Side-chain changes in a minibinder for a lamin tail domain-containing protein

The target is a lamin tail domain-containing protein from Bacteroidota, or possibly one domain of it.

Target sequence: MSLTLHSVTNASTPAAEGVWLRASTAVNAKGYAVIDRTFNGDGTPSNEFRHIYLFPDVVIGKDEWIRLVTGTGTYQKAKPDKNGQVVHLFYWGSGTCVWNDKGGDTAALIQYTTVNTKPVPTEPK

Starting binder sequence: VKKKKPKEGEINSAKEYKKLSIEGTLVLLLAMAEAVAMYEPEAKEYANRQIKLLEKARREGPSEEEAKKLIDEAFDYLGVEIEQ

The predicted pose of the binder on its target:
């Protein structure tokens, strides 16, 4: 696939926690999301308490990295002209960590297409 | 010619890095050093040393002078310039 989940950095602070993605071909990050997978006691996937990050409309070039940091910050792209790789730095914007530092969580990269949207009306009185 | 929709988030000079907080700059440089360590085998030992120094700095809150030295060394090594 064009964009893959490379690794997860589990850490005790949101600034140090994050995930690495790699682009094998040029791709727009919009339409991808990182989620945490939670599981019920019987081992089946759960729909409770999802953390989800939806990437914005940004083109990621071939062989470039995404670093998604859990904490707060502003999108940055660093393009070194000698020792280094291009990194796109995205921020989840969370004040707390997403993943359990004791393990048991699973990070997933998903691809999605929005079928349609509807505005939520004001609650009737 | 299609213009980018979002404002540039690209860091294009040492002056612009100084506008970030010290903490934000350390996060950026850590990410760049980790990318080097994962992909550039001949630079891996240097990148791993930079990662250790940057992580210690972020964790312990270095003096302003120590932070500036580490930041300057990392920028010099990477040669980060204006992309466009």
């Amino acid at each position: 696939m064009s964009l893959t989940l490379h690794s997860v950095t589990n850490a005790s602070t949101p600034a140090a926690e994050g995930v690495w993605l790699r682009a094998s071909t040029a791709v727009n990050a919009k339409g991808y999301a990182v989620i945490d997978r939670t599981f019920n006691g019987d081992g089946t996937p759960s729909n409770e308490f999802r953390h989800i990050y939806l990437f914005p409309d940004v083109v990621i070039g071939k062989d470039e990295w995404i670093r998604l940091v859990t904490g707060t910050g502003t999108y940055q792209k660093a393009k070194p002209d000698k020792n280094g790789q291009v990194v796109h730095l995205f921020y989840w914007g969370s004040g707390t960590c997403v993943w359990n530092d004791k393990g048991g969580d699973t990070a997933a990269l998903i691809q999605y297409t929005t079928v349609n949207t509807k505005p939520v009306p004001t609650e009737p009185k | 010619v299609k213009k980018k929709k979002p404002k540039e988030g690209e860091i294009n000079s040492a002056k612009e890095y100084k506008k970030l907080s010290i903490e934000g700059t350390l996060v950026l440089l850590l990410a760049m050093a980790e990318a080097v360590a994962m992909y550039e085998p001949e630079a891996k030992e240097y990148a791993n040393r930079q990662i250790k120094l940057l992580e210690k700095a972020r964790r312990e809150g270095p003096s302003e002078e120590e932070a500036k030295k580490l930041i300057d060394e990392a920028f010099d090594y990477l040669g980060v310039e204006i992309e466009q």

None of these binders has been made or assayed, so every structure and binding effect is a prediction.

The first mutant carries Y39T, in helix 2 of the binder. The starting design has no reliable placement on the target, so the partners of Y39 are unknown. The prediction for Y39T is a better binder, and it becomes the running best. T39 rests against target W65 and Q85, which suggests that a short side chain fits where a tyrosine ring has too little room.

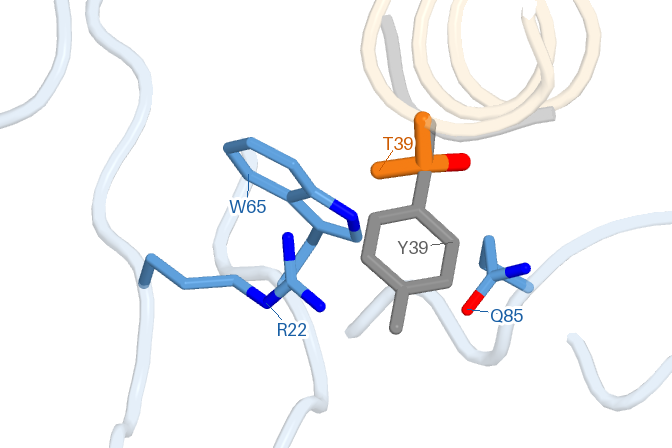
Y39T, with the old side chain in gray, the new one in orange, and target R22, W65 and Q85 in blue. Only one of the repeated predictions is pictured each time, with dashes for its possible hydrogen bonds; the text goes by what most predictions agree on, which may be fewer bonds.

M38Y changes the neighboring binder residue, a methionine lying against target H6, W20 and W65. Predicted binding goes down sharply, and M38 is kept. The mutant has no dependable bound arrangement. One possible cause is the tyrosine hydroxyl, which adds length and is costly to bury without a hydrogen-bond partner.

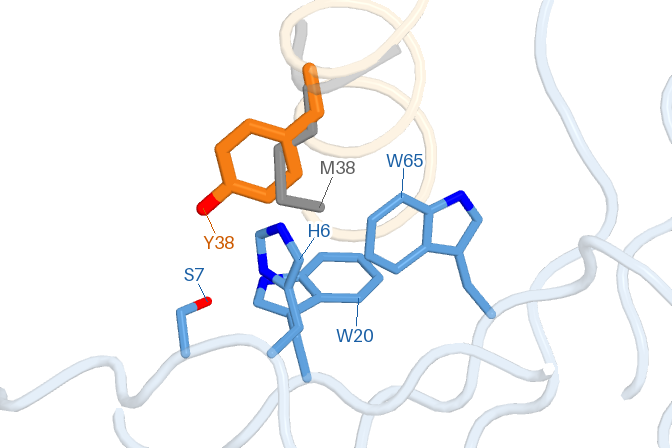
M38Y beside target H6, S7, W20 and W65.

E8F replaces a binder loop glutamate that only grazes target Y75. With E8F in place, computed binding stays about level, and the mutation is not carried forward. F8 finds no lasting partner. Binder V27 gains contact with target L89, while binder G9 and I11 lose backbone hydrogen bonds to the target strand bearing K77 and K79, changes that may offset each other.

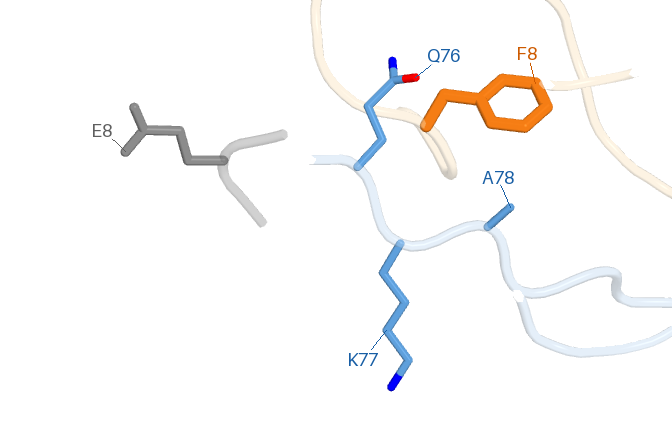
E8F near target Q76, K77 and A78, with the old binder laid onto the new pose.

A31L enlarges a helix 2 alanine that sits against target W20 and R67. Against the running best, A31L is predicted to give a far poorer binder, so A31 stays. The mutant cannot be placed on the target with confidence. The helix probably lies too close to the target here to accept a large side chain without moving.

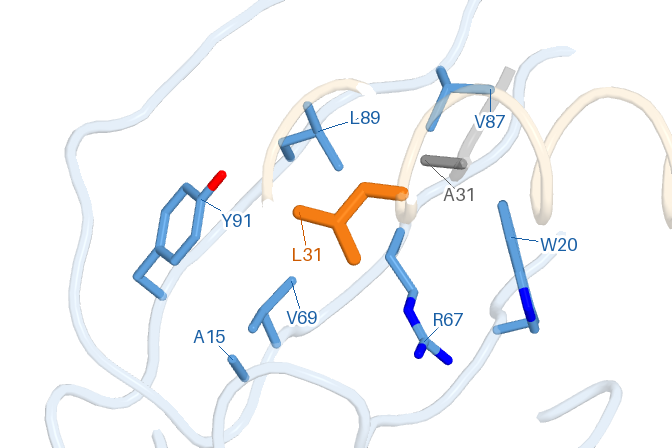
A31L among target A15, W20, R67, V69, V87, L89 and Y91.

M38F returns to the binder methionine that meets target H6, W20 and W65. This mutant is expected to bind about as well as the running best, which keeps M38. F38 holds the same partners, although binder N12 loses its packing against target K79. An aromatic ring therefore seems acceptable, pointing to the hydroxyl as the trouble with tyrosine.

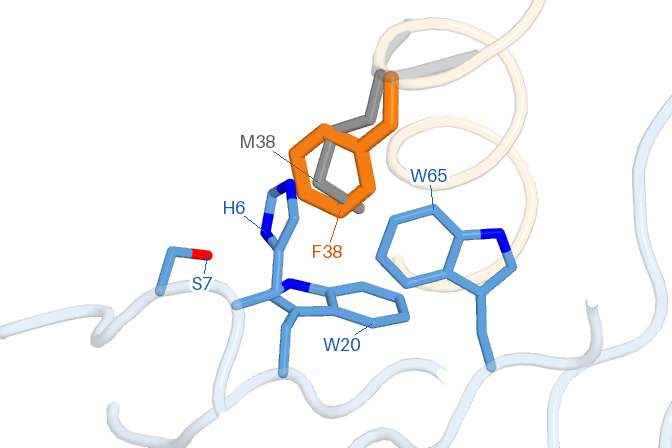
M38F beside target H6, S7, W20 and W65.

L28Q puts an amide in place of a helix 2 leucine that contacts target A78. The prediction is a much worse binder, and L28 is retained. No trustworthy model of the complex emerges. Glutamine is close to leucine in size, so the likely cost is the move of a polar group out of water and onto a nonpolar patch.

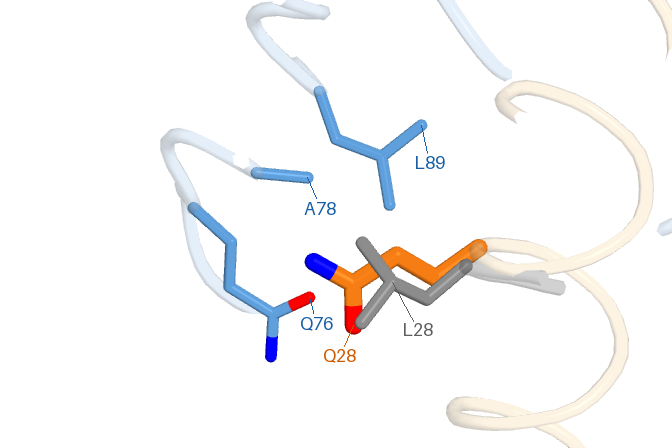
L28Q near target Q76, A78 and L89, with the mutant laid onto the earlier design's pose.

M32F alters a helix 2 methionine resting on target A78 and P80. Modelled binding drops steeply, and the running best stands. The mutant's position on the target is uncertain. Methionine can bend to follow a surface, and a rigid phenyl ring may be unable to do so here.

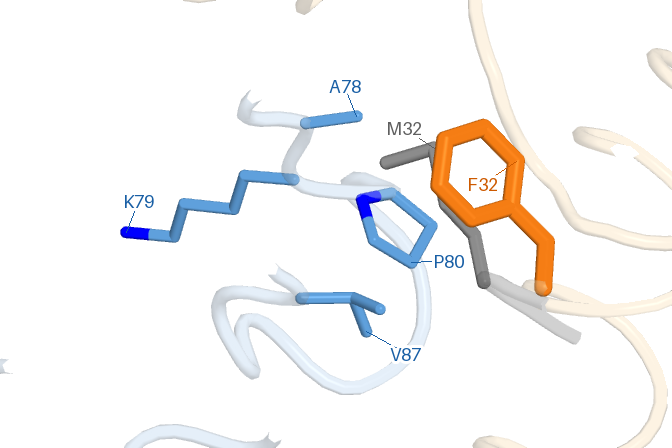
M32F beside target A78, K79, P80 and V87.

G24E adds a side chain to a helix 2 glycine that has no consistent contact with the target. With G24E in place, predicted binding rises, and the running best now carries Y39T and G24E. E24 brushes target G73, T74 and Y91, while binder V27 gains target L89 and binder N12 loosens from target K79. These light contacts may help, and replacing glycine may also steady the helix.

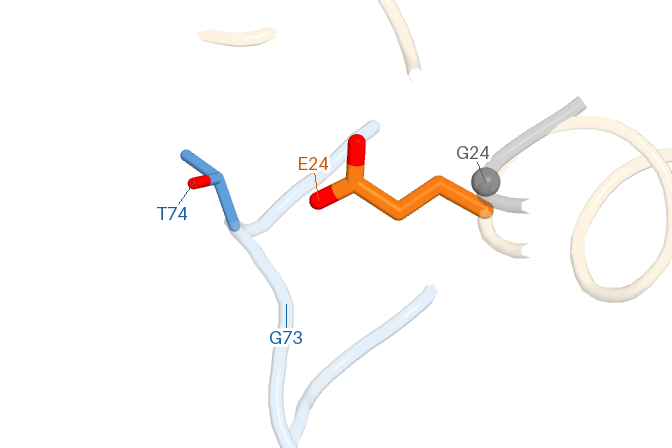
G24E beside target G73 and T74.

E34W replaces a helix 2 glutamate that both lies against target W20 and hydrogen-bonds to it. Against the running best, the mutation is predicted to leave a poorer binder, so E34 stays. W34 contacts target T9, W20 and R67 but lacks the hydrogen bond. Binder M32 and V36 gain contacts, whereas binder A31 loses target R67 and binder A35 loses target W65 and Q85. The added bulk apparently does not repay the lost polar interaction and disturbed packing.

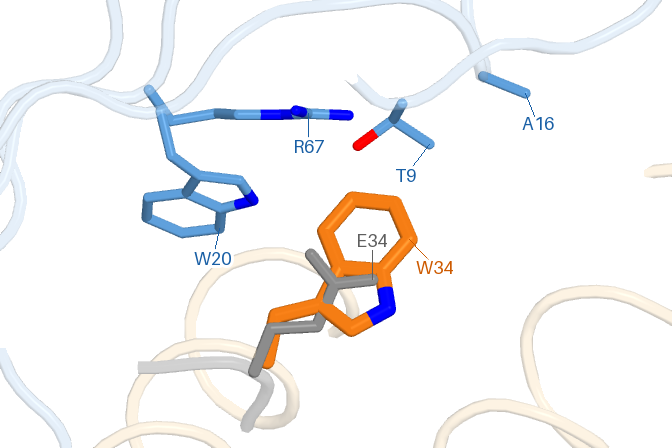
E34W among target T9, A16, W20 and R67.

N12R changes a binder loop asparagine in faint contact with target K79 and D81. The mutant is expected to bind about as tightly as the running best and is set aside. R12 holds no target residue steadily. Binder E24 engages target G73 and T74 more closely, while binder A35 and T39 lose some packing. Position 12 itself seems to contribute little.

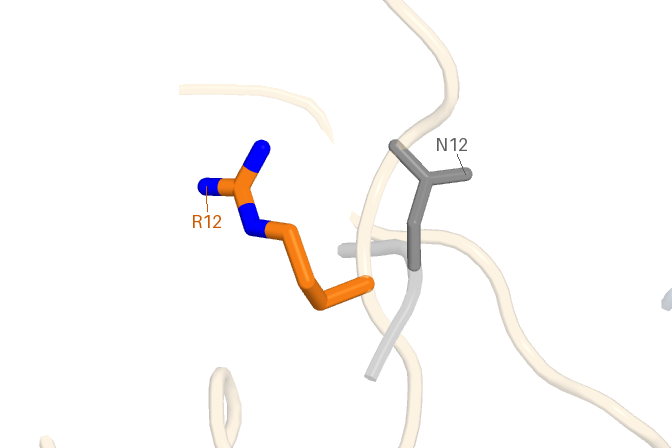
N12R, with the old binder laid onto the new pose and no target residue near enough to draw.

A31I places a branched side chain where the binder's alanine meets target W20 and R67. The computed result is a worse binder, and A31 again remains. I31 reaches target W20, R67 and L89, but the binder shifts. Despite some new contacts, binder V27 leaves target L89 and Y91, and binder L28 also leaves L89. As with leucine, the extra volume probably displaces the helix.

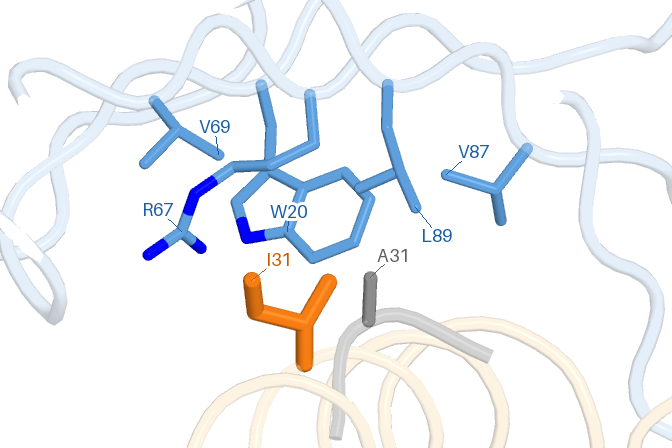
A31I among target W20, R67, V69, V87 and L89.

R58L swaps an arginine in binder helix 3 that leans on target A16. Predicted binding goes up, and R58L joins Y39T and G24E in the running best. L58 sits against target A15. Binder E24 now meets target G73 and hydrogen-bonds to the side chain and backbone of target T74, although binder V27, A31 and A35 give up some packing. Leucine plausibly suits this alanine-bearing loop better than a charged residue does, and the bonds from E24 may contribute.

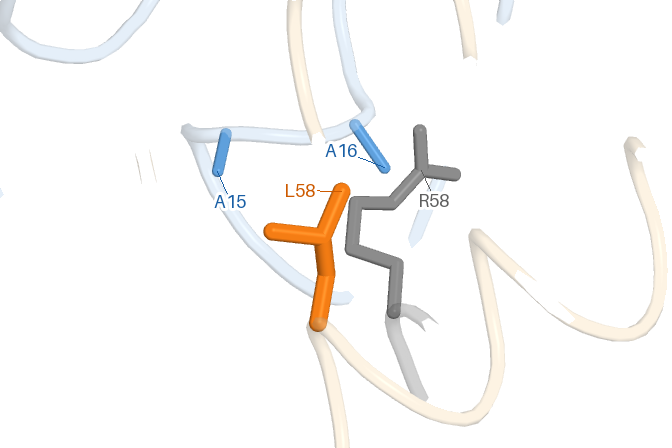
R58L beside target A15 and A16.

E40Y changes the binder loop glutamate just after helix 2, which lies along target K82 and N83. With E40Y in place, modelled binding falls, and E40 is kept. Y40 contacts target G84 and Q85, hydrogen-bonding to Q85 and to the G84 backbone. Binder L28, A31 and T39 also gain contacts, but binder E24 loses its hold on target G73 and T74. Gains near one end of the helix may come at a greater cost near the other.

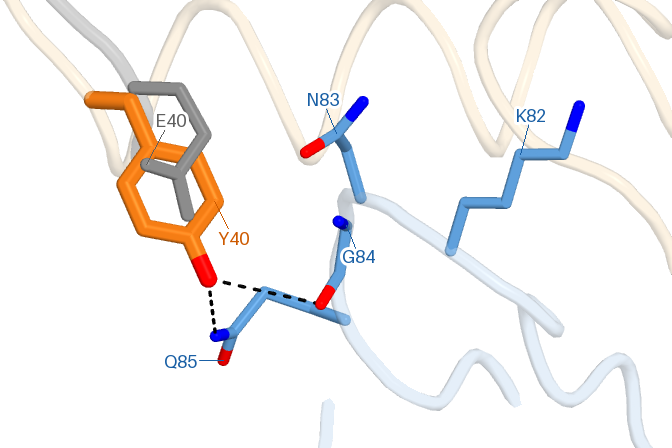
E40Y beside target K82, N83, G84 and Q85.

M38V shortens the binder methionine that spans target H6, W20 and W65. The mutant is expected to bind less tightly than the running best and is dropped. V38 only skims W65, and binder T39 loses its packing against that same target residue. Valine appears too short to cover the aromatic patch that methionine and phenylalanine both reach.

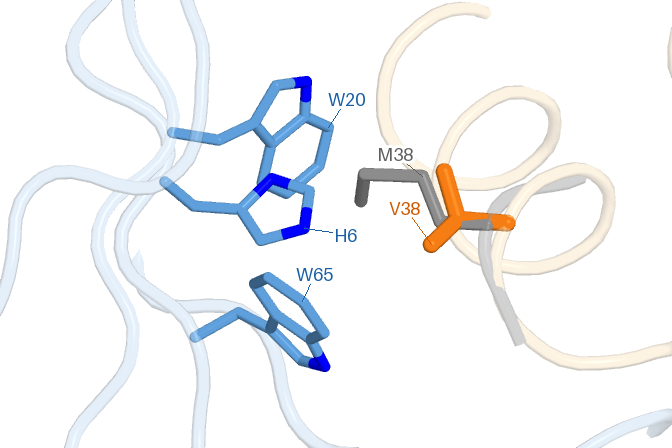
M38V beside target H6, W20 and W65.

S63D introduces a charge at a binder loop serine with no regular partner on the target. The prediction is a worse binder, so S63 stays. D63 has no regular partner either, yet the salt bridge between binder E81 and target K79 disappears. The local contacts do not explain the result, and any effect is presumably indirect.

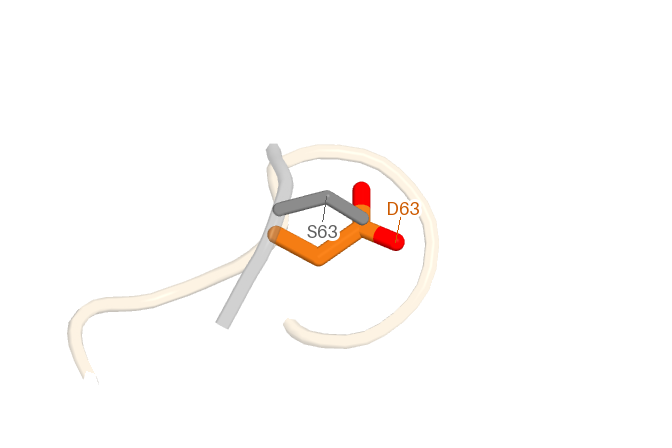
S63D, with no target residue near enough to draw.

E40N puts a shorter, neutral side chain in place of the binder glutamate alongside target K82 and N83. Predicted binding stays about where it is, and the running best is unchanged. N40 hydrogen-bonds to the backbone of K82. The negative charge thus seems dispensable when a modest polar residue keeps in touch with this part of the target loop.

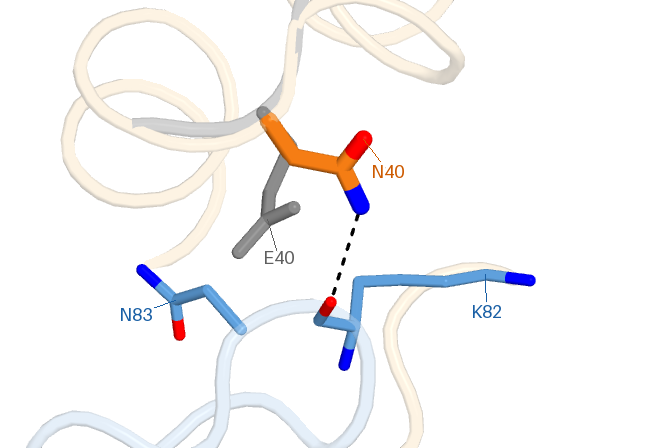
E40N beside target K82 and N83.

The best design overall carries Y39T, G24E and R58L. It is predicted to bind far better than the start, with a confidently modelled interface.

Final binder sequence: VKKKKPKEGEINSAKEYKKLSIEETLVLLLAMAEAVAMTEPEAKEYANRQIKLLEKALREGPSEEEAKKLIDEAFDYLGVEIEQ

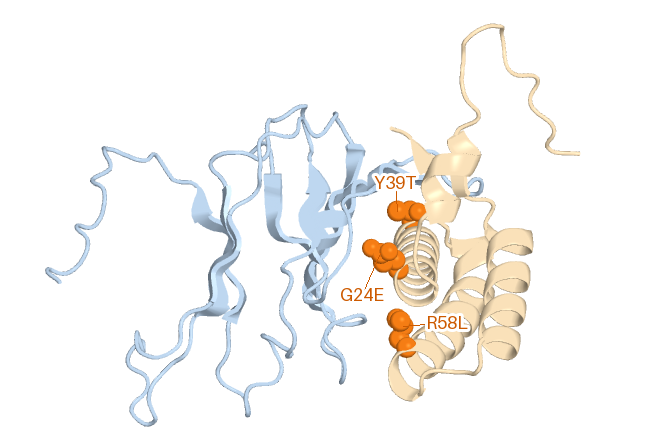
The whole final complex, with the target in pale blue, the binder in pale orange, and the side chains that differ from the start as orange spheres.

The predictions favor a binder that lays helix 2 closely across the target's strands. At its center, binder position 31 is best kept small, as alanine against target W20 and L89. Position 28 favors nonpolar leucine over glutamine, and position 32 favors flexible methionine over phenylalanine beside target A78, P80 and V87. Position 38 calls for a nonpolar side chain long enough to reach target H6, W20 and W65, either methionine or phenylalanine.

Polar contacts surround this core. Binder E34 hydrogen-bonds to target W20 and forms a salt bridge with target R67, binder E24 bonds to target T74, and the compact binder T39 rests on target W65 while bonding to target N83. Binder position 40 accepts glutamate or asparagine, and position 58 favors leucine near target A15. In the final model, binder E81 and E83 also pair with target K79 and K77 through backbone hydrogen bonds and salt bridges, although no mutant tests them directly.

The predictions argue against added bulk at binder position 31, tryptophan at 34, tyrosine at 38, 39 or 40, valine at 38 and aspartate at 63, while the loop changes tried at 8 and 12 offer no gain. A side chain that makes new contacts can still lower predicted binding, so each is best judged by how the whole interface sits afterward.